# An antibody Fv against E. coli alpha-galactosidase

Target, alpha-galactosidase from Escherichia coli (possibly a single domain): MMSAPKITFIGAGSTIFVKNILGDVFHREALKTAHIALMDIDPTRLEESHIVVRKLMDSAGASGKITCHTQQKEALQDADFVVVAFSDWRL

Starting Fv: VH: EVQLVESGGGLVQPGGSLRLSCAASGFTVDDYFIHWVRQAPGKGLEWVAGILPGGKVTYYADSVKGRFTISADTSKNTAYLQMNSLRAEDTAVYYCARPNVDYGTAFAYWGQGTLVTVSS VL: DIQMTQSPSSLSASVGDRVTITCRASQFISSSSLAWYQQKPGKAPKLLIYGASKLVSGVPSRFSGSGSGTDFTLTISSLQPEDFATYYCQQSYSPSRTFGQGTKVEIK

Computed backbone of the complex, before any changes:
């Protein structure tokens, strides 16, 4: 029995990027139990991304939990995979 | 069926404290953003506070920051608004609300509201 | 904070009238962040429109929304007796969500 992996997204306010990555991740049955951690400094952008990820996981039959973070250290704790979004590089 | 039920409103003196409850059913409180919105008698709607899923991250309107604390207890499936140092301008009906994933960040679900009156 | 200014503050109209309510944001907001609510006395607000122009399931098609950037409009194409209420716009573009001050639609 394998524990569910934790996948952390830094810059999770890049909602389209997060959706595209998770769309590919959930093609793999072993990853459908993954804990998805979303980190962004803006809680409003987090809410937008959370809604999209929740809807995607429901449609993909993914059963992992979603957590939201505004502190990078908390989001990275025990992460197995880390994905960094660069779409907001030129803020 | 998603439902939100507020309770804990009442009459309190200025400087007093009160804790509001938002009992959730049809979903797990830790899985969604939960918000508090208030409406003073005869006035418009004012967002008060929000709490993020799975974490302890909270955020507040400037008018209540430092006085109000939003929290959630997953074992009771309930969100709370602890209100301290209450003022007359805090008199309002307090609603809890959350989004429906089909409608973006808009508040699709609301409770019935609970009245808080701050008066001498 | 992003201020949301509704116009008019109140209006009187007859059943069958076309009603237009405007909402102006003090700065640019994404259309995806703009919602309209209906509220009747003693009741919680009810979501009508999300994403500036998208109709919530079960809301009558006489309601429509339009606009982008800073200027948004709610239109009721033929006012019905059940439409006499107060209407609010709301932005969720910034962390501090704000509502317009409301537009009361009254029977003439």
């Amino acid at each position: 029995m394998m524990s569910a992996p934790k996948i952390t997204f830094i810059g999770a306010g890049s909602t389209i990027f997060v959706k595209n990555i998770l769309g590919d991740v959930f093609h793999r049955e072993a990853l459908k139990t993954a804990h998805i951690a979303l980190m962004d400094i803006d809680p409003t952008r987090l809410e937008e991304s959370h809604i999209v990820v929740r809807k995607l996981m429901d449609s993909a039959g993914a059963s992992g939990k979603i957590t939201c973070h505004t502190q990078q250290k908390e989001a990275l704790q025990d992460a197995d995979f880390v994905v960094v979004a660069f779409s907001d590089w030129r803020l | 069926e998603v439902q939100l039920v507020e309770s804990g409103g009442g009459l309190v003196q200025p400087g007093g404290s009160l804790r509001l409850s938002c009992a959730a059913s049809g979903f797990t409180v830790d899985d969604y953003f939960i918000h508090w919105v208030r409406q003073a008698p005869g006035k418009g709607l004012e967002w008060v506070a929000g709490i993020l899923p799975g974490g302890k991250v909270t955020y507040y309107a400037d008018s209540v920051k430092g006085r109000f604390t939003i929290s959630a207890d997953t074992s009771k499936n309930t969100a709370y608004l602890q209100m301290n140092s209450l003022r007359a301008e805090d008199t309002a009906v307090y609603y809890c609300a959350r989004p429906n994933v089909d409608y973006g960040t808009a508040f699709a679900y609301w409770g019935q509201g609970t009245l808080v009156t701050v008066s001498s | 904070d992003i201020q949301m200014t509704q116009s008019p503050s109140s209006l009187s109209a007859s059943v069958g009238d076309r009603v237009t309510i405007t909402c102006r944001a003090s700065q640019f907001i994404s259309s995806s962040s703009l919602a309209w609510y209906q509220q009747k006395p003693g009741k919680a607000p009810k979501l009508l429109i999300y994403g500036a122009s998208k109709l919530v399931s079960g809301v009558p098609s006489r309601f429509s929304g339009s606009g982008s950037g800073t200027d948004f409009t709610l239109t009721i194409s033929s006012l019905q007796p059940e439409d006499f209420a107060t209407y609010y716009c709301q932005q969720s573009y910034s962390p501090s969500r704000t509502f317009g001050q409301g537009t009361k639609v009254e029977i003439k």

The site combines a helical stretch of the target, from P43 to K55, with the strand I66 to H69 and the loop after it. At the start, heavy chain (HC) F33 lies against L46, E47, H50 and C68. HC H35 and light chain (LC) R97 engage E47, while HC D31 pairs with R54.

Residues without an HC or LC label belong to the target, and numbering is sequential along each chain. Every structure and outcome here is computed, not measured. Each step mutates the working design, the best so far, and is compared with it.

## CDR-H2 and the light chain loops

Q: What happens with HC P53M and LC S33E?

A: The pair gives a predicted loss and is dropped. HC P53 rests against H50 and C68 and makes a backbone hydrogen bond with C68, whereas methionine finds no lasting contact. LC E33 also puts a negative charge beside E48. Either change could be responsible.

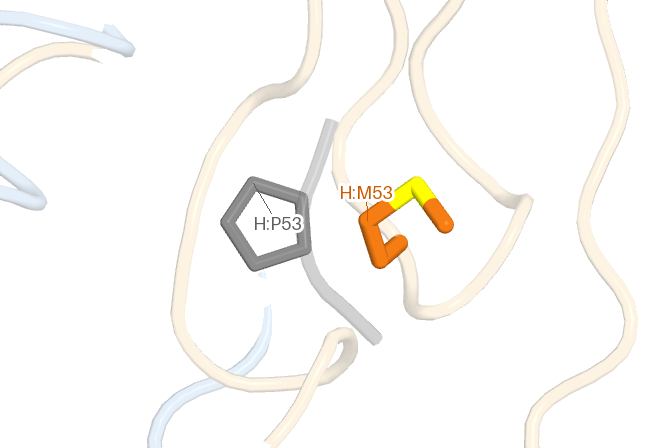
HC P53M, with the old binder overlaid on the new pose and no target residue near enough to draw; close-ups show old side chains in gray, new ones in orange and target residues in blue. Dashes in these pictures mark polar contacts in a single prediction; some don't hold up in repeat predictions, and the text doesn't count them.

Q: How does HC K56D, in CDR-H2, fare?

A: It outperforms in silico and enters the working design. The lysine has no stable contact, and the aspartate sits near the similarly charged E74, which should be unfavorable. HC F33 and HC L52 trade some neighbors, but the contacts do not explain the gain.

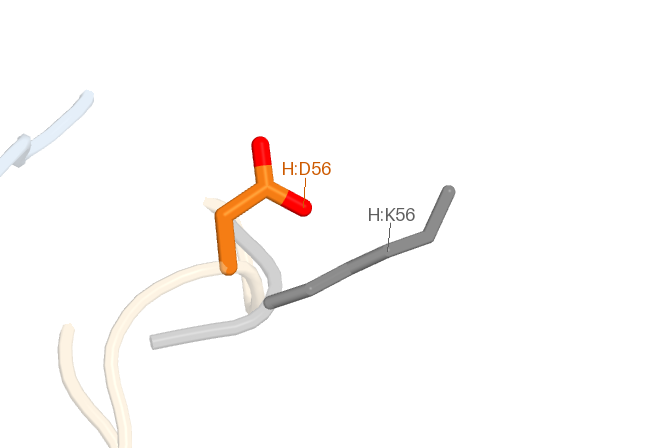
HC K56D, with no target residue close enough to draw.

Q: What follows from HC L52Y with LC S33R?

A: The result is expected to be a stronger binder, and both mutations are kept. HC L52 touches P43, L46, E47 and C68. Tyrosine instead lies across H50 and the strand from I66 to C68, hydrogen bonding to H50 and the I66 backbone, although HC P53 loses its bond to C68. LC R33 forms a salt bridge with E48, which serine only grazes. This step cannot separate their contributions.

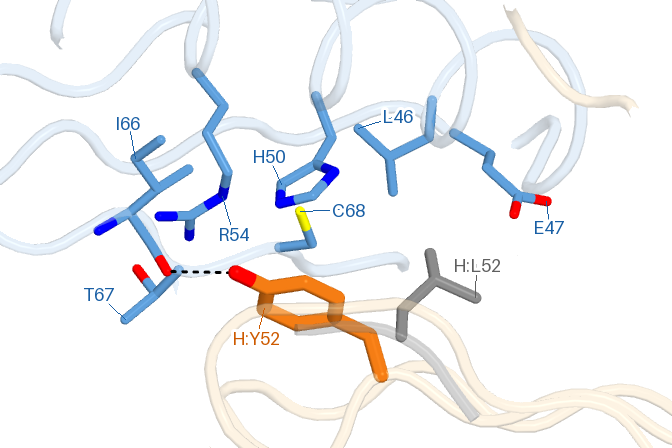
HC L52Y with target L46, E47, H50, R54 and I66 to C68.

Q: What do LC S31G, LC S92N and LC P95S do together?

A: They bring a predicted gain, and all are carried forward. LC position 31 stays clear of the target, LC N92 gains a backbone hydrogen bond with R45, and LC S95 only brushes P43, where the proline rested. Elsewhere, HC D56 bonds to H69 and HC D102 pairs with K55, though LC R33 nears the positive R45. A small resettling of the interface may account for the gain.

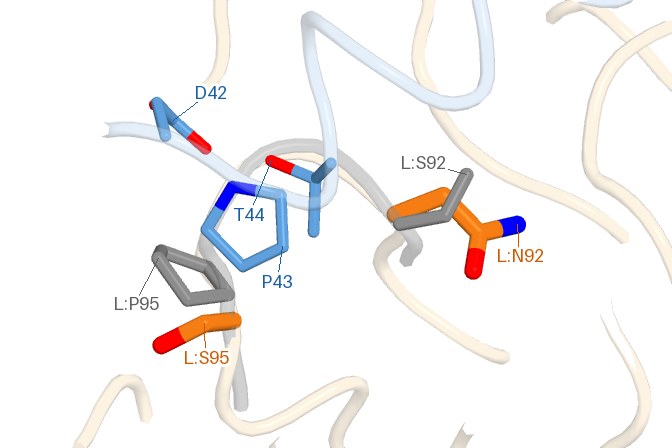
LC P95S and LC S92N with target D42, P43 and T44.

## Around the target helix

Q: How do HC Y32E, HC V57L and LC R33Y compare?

A: This is a much poorer predicted binder, so the working design stands. HC E32 replaces a ring contact on R54 with a salt bridge, but HC D31 loses its own bridge to that arginine. HC L57 leaves C68 and H69 for P43 and L46, and LC Y33 meets E48 with a hydrogen bond instead of a charge pair. The new salt bridge may merely displace the old one, though no single cause is isolated.

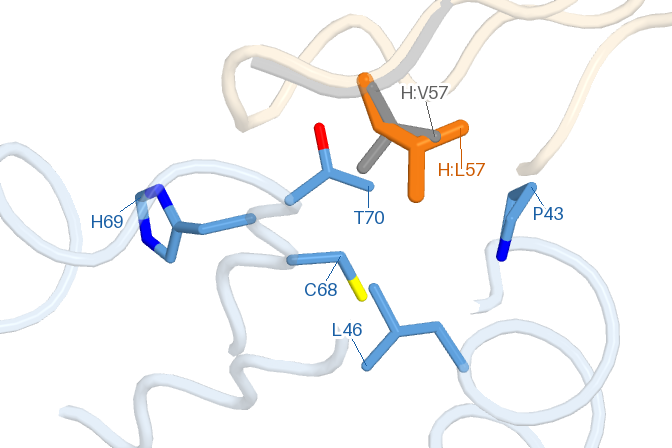
HC V57L with target P43, L46, C68, H69 and T70.

Q: What is the effect of HC F33N, in CDR-H1?

A: It causes a large predicted loss and is discarded. Phenylalanine spans L46, E47, H50 and C68, between helix and strand. Asparagine reaches only E47, and HC Y52 shifts from H50 toward P43 and L46. A hydrogen bond to E47 seems a poor substitute for a broad nonpolar surface that may also position its neighbor.

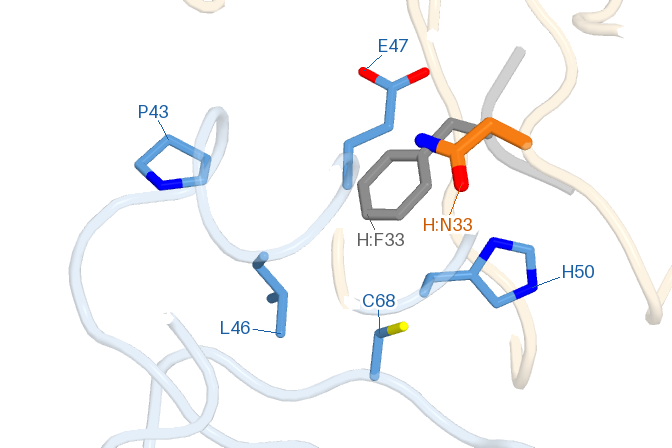
HC F33N with target P43, L46, E47, H50 and C68.

Q: What comes of HC Y59F, HC P99S and LC Y93F?

A: Predicted binding is about unchanged, and none is adopted. HC F59 still touches P43, while HC S99 has only slight contact with I51, on which the proline sits. LC F93 keeps the backbone bond with R45, and LC S95 takes over the one with T44. Neither tyrosine hydroxyl appears essential.

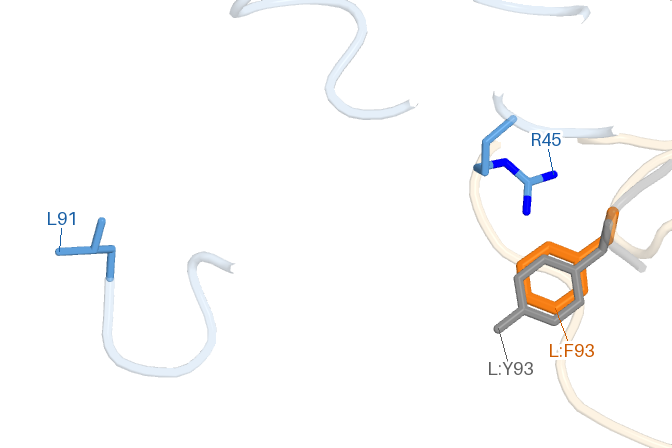
LC Y93F with target R45 and L91.

## The strand and the charged side chains

Q: Where do HC H35K and HC Y52K leave the design?

A: It underperforms in silico, and both are dropped. HC K35 turns a hydrogen bond with E47 into a salt bridge. HC K52 still reaches H50, C68 and the I66 backbone, but loses T67 and the tyrosine's hydrogen bonds to H50 and R54. A flexible chain may cover this surface less well than a ring, or lysine may fit poorly at HC 35.

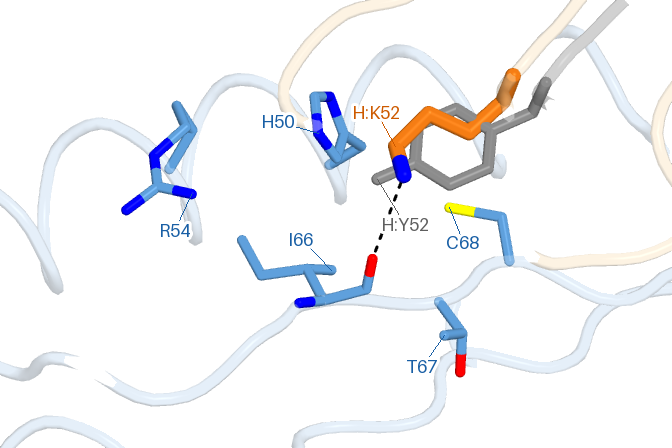
HC Y52K with target H50, R54 and I66 to C68.

Q: What about HC Y52G, LC S94Y and LC R97Y?

A: The combination is expected to be a far weaker binder and is not kept. Glycine gives up the tyrosine's contacts, and HC D56 loses its bonds to C68 and T70, although HC P53 returns to the strand. LC Y97 trades the E47 salt bridge for a hydrogen bond and contact with T44. LC Y94, like the serine, only skims T44. The lost ring and lost charge pair are both plausible causes.

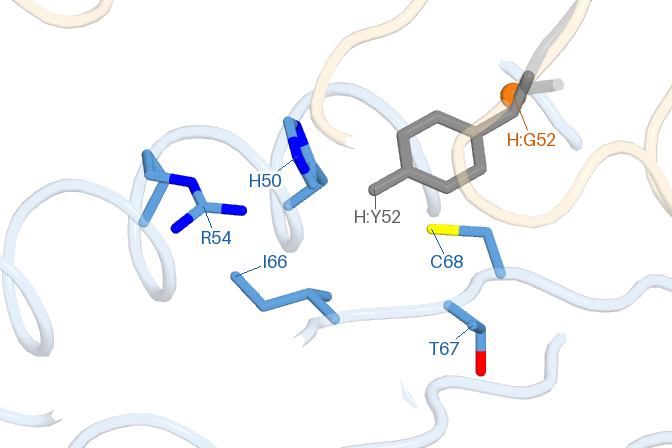
HC Y52G with target H50, R54 and I66 to C68.

Q: How does CDR-H2 respond to HC Y52G, HC G54S and HC D56P?

A: The outcome is a predicted loss, leaving the working design as it is. HC G52 again has no lasting contact, while HC S54 gains a modest one with T67. HC P56, which has no backbone NH or polar side chain, gives up the aspartate's hydrogen bonds to C68, H69 and T70. Together these changes probably loosen the hold on the strand.

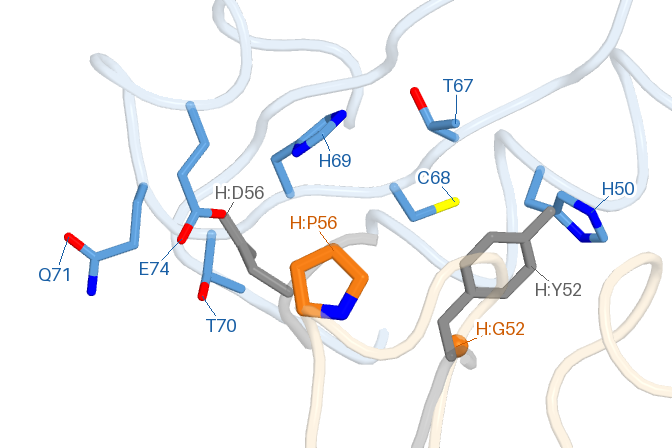
HC D56P and HC Y52G with target H50, T67 to Q71 and E74.

Q: What does HC F33N do alongside HC Y59T?

A: The pair makes a poorer predicted binder and is set aside. HC N33 again reaches only E47, HC Y52 moves toward P43, and HC D31 lets go of R54. HC T59 touches P43 as tyrosine does. The missing ring at HC 33 is the likely cause, but the contacts do not show why the loss is smaller than with HC F33N alone.

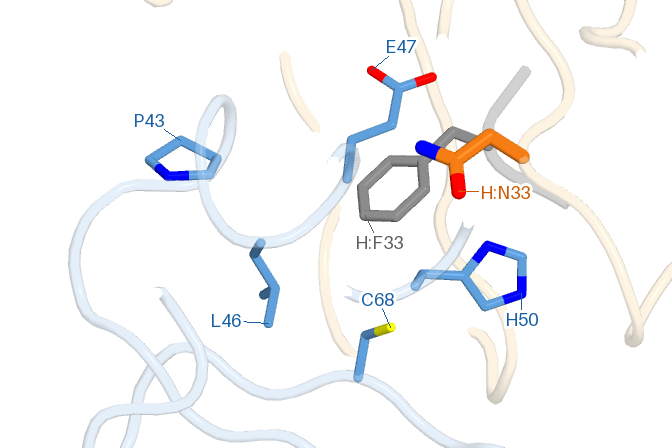
HC F33N with target P43, L46, E47, H50 and C68.

Q: What results from HC D102F, in CDR-H3?

A: It performs about the same in silico and is not adopted. The salt bridge with K55 gives way to a glancing contact. That bridge seems to add little, perhaps because water competes for both charges.

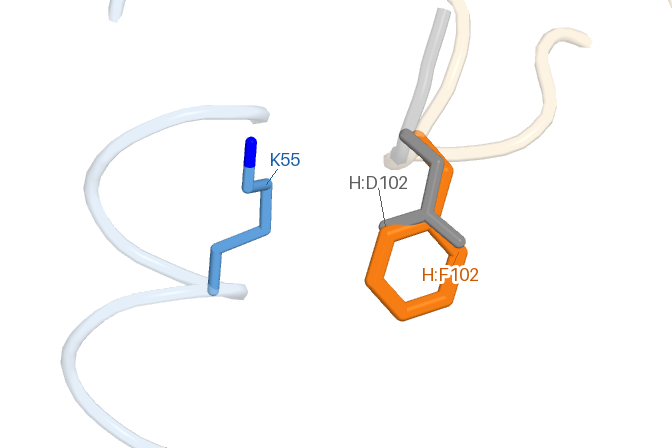
HC D102F with target K55.

Q: How does HC Y52L fare?

A: A large predicted loss follows, so the tyrosine stays. Leucine turns toward L46 and E47, keeping C68 but leaving H50, R54, I66 and T67. HC D31 also loses some of its hold on R54. Nonpolar character alone appears insufficient here.

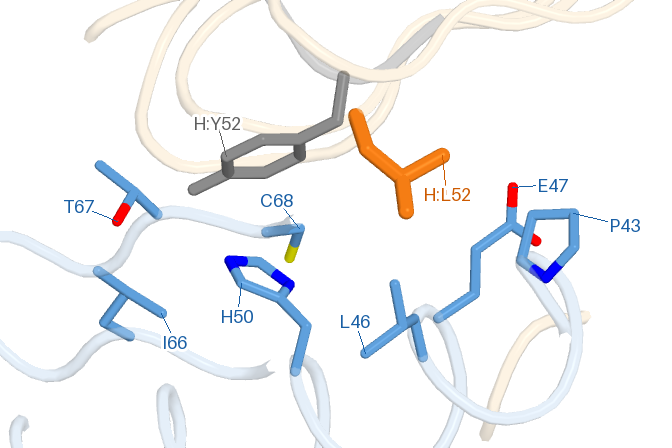
HC Y52L with target P43, L46, E47, H50 and I66 to C68.

Q: What changes with LC R33S, in CDR-L1?

A: Predicted binding holds roughly level, and the arginine remains. Serine hydrogen bonds to E48, giving up the salt bridge but also avoiding the like charge of R45, and these effects may cancel. This suggests that HC L52Y supplied most of the gain when it arrived with LC S33R.

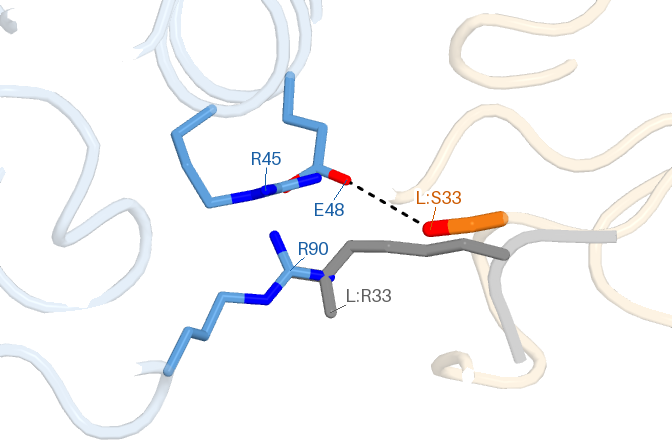
LC R33S with target R45, E48 and R90.

Q: What does HC Y52F do?

A: The variant is a comparable predicted binder and is not adopted. Phenylalanine still covers H50, T67 and C68, without the hydrogen bonds to H50, R54 and I66. Since the leucine variant fares far worse, the aromatic ring seems to matter more than the hydroxyl.

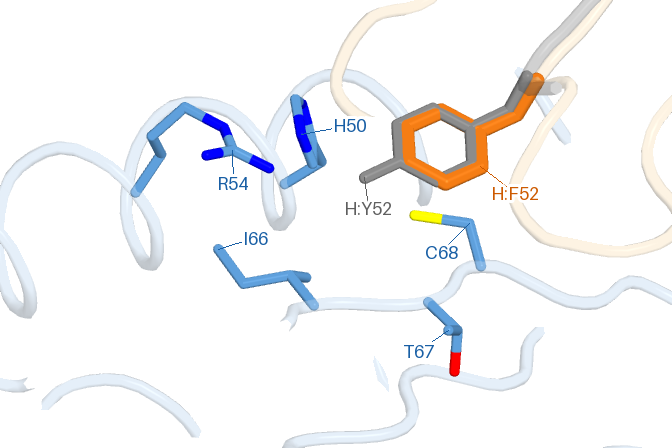
HC Y52F with target H50, R54 and I66 to C68.

## The whole interface

The best design overall comes from step 4 and carries HC L52Y, HC K56D, LC S31G, LC S33R, LC S92N and LC P95S. It is a far better predicted binder than the start, with a confidently modelled interface.

Final Fv: VH: EVQLVESGGGLVQPGGSLRLSCAASGFTVDDYFIHWVRQAPGKGLEWVAGIYPGGDVTYYADSVKGRFTISADTSKNTAYLQMNSLRAEDTAVYYCARPNVDYGTAFAYWGQGTLVTVSS VL: DIQMTQSPSSLSASVGDRVTITCRASQFISGSRLAWYQQKPGKAPKLLIYGASKLVSGVPSRFSGSGSGTDFTLTISSLQPEDFATYYCQQNYSSSRTFGQGTKVEIK

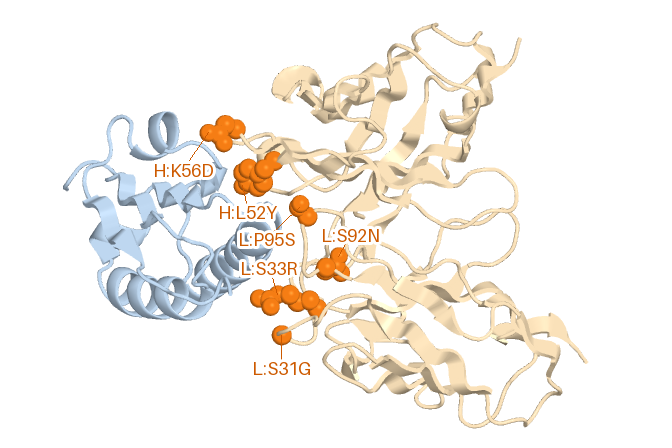
The final complex, with the target in pale blue, the binder in pale orange and side chains that differ from the start as orange spheres.

The predictions favor aromatic rings where the target's helix meets its strand: phenylalanine at HC 33 over L46, E47, H50 and C68, and tyrosine or phenylalanine at HC 52 over H50, T67 and C68. They also favor aspartate over lysine at HC 56, which in the final model hydrogen bonds along C68 to T70.

The better models keep HC D31 paired with R54, and HC H35 and LC R97 on E47, although none of these is tested alone. The salt bridges to E48 and K55 each appear dispensable, and HC 59 and LC 93 seem to tolerate phenylalanine.

The clearest things to avoid are asparagine at HC 33 and leucine at HC 52. On evidence from combined mutations only, the predictions also disfavor glycine or lysine at HC 52, proline at HC 56, an acidic side chain facing E48, and a second one competing for R54.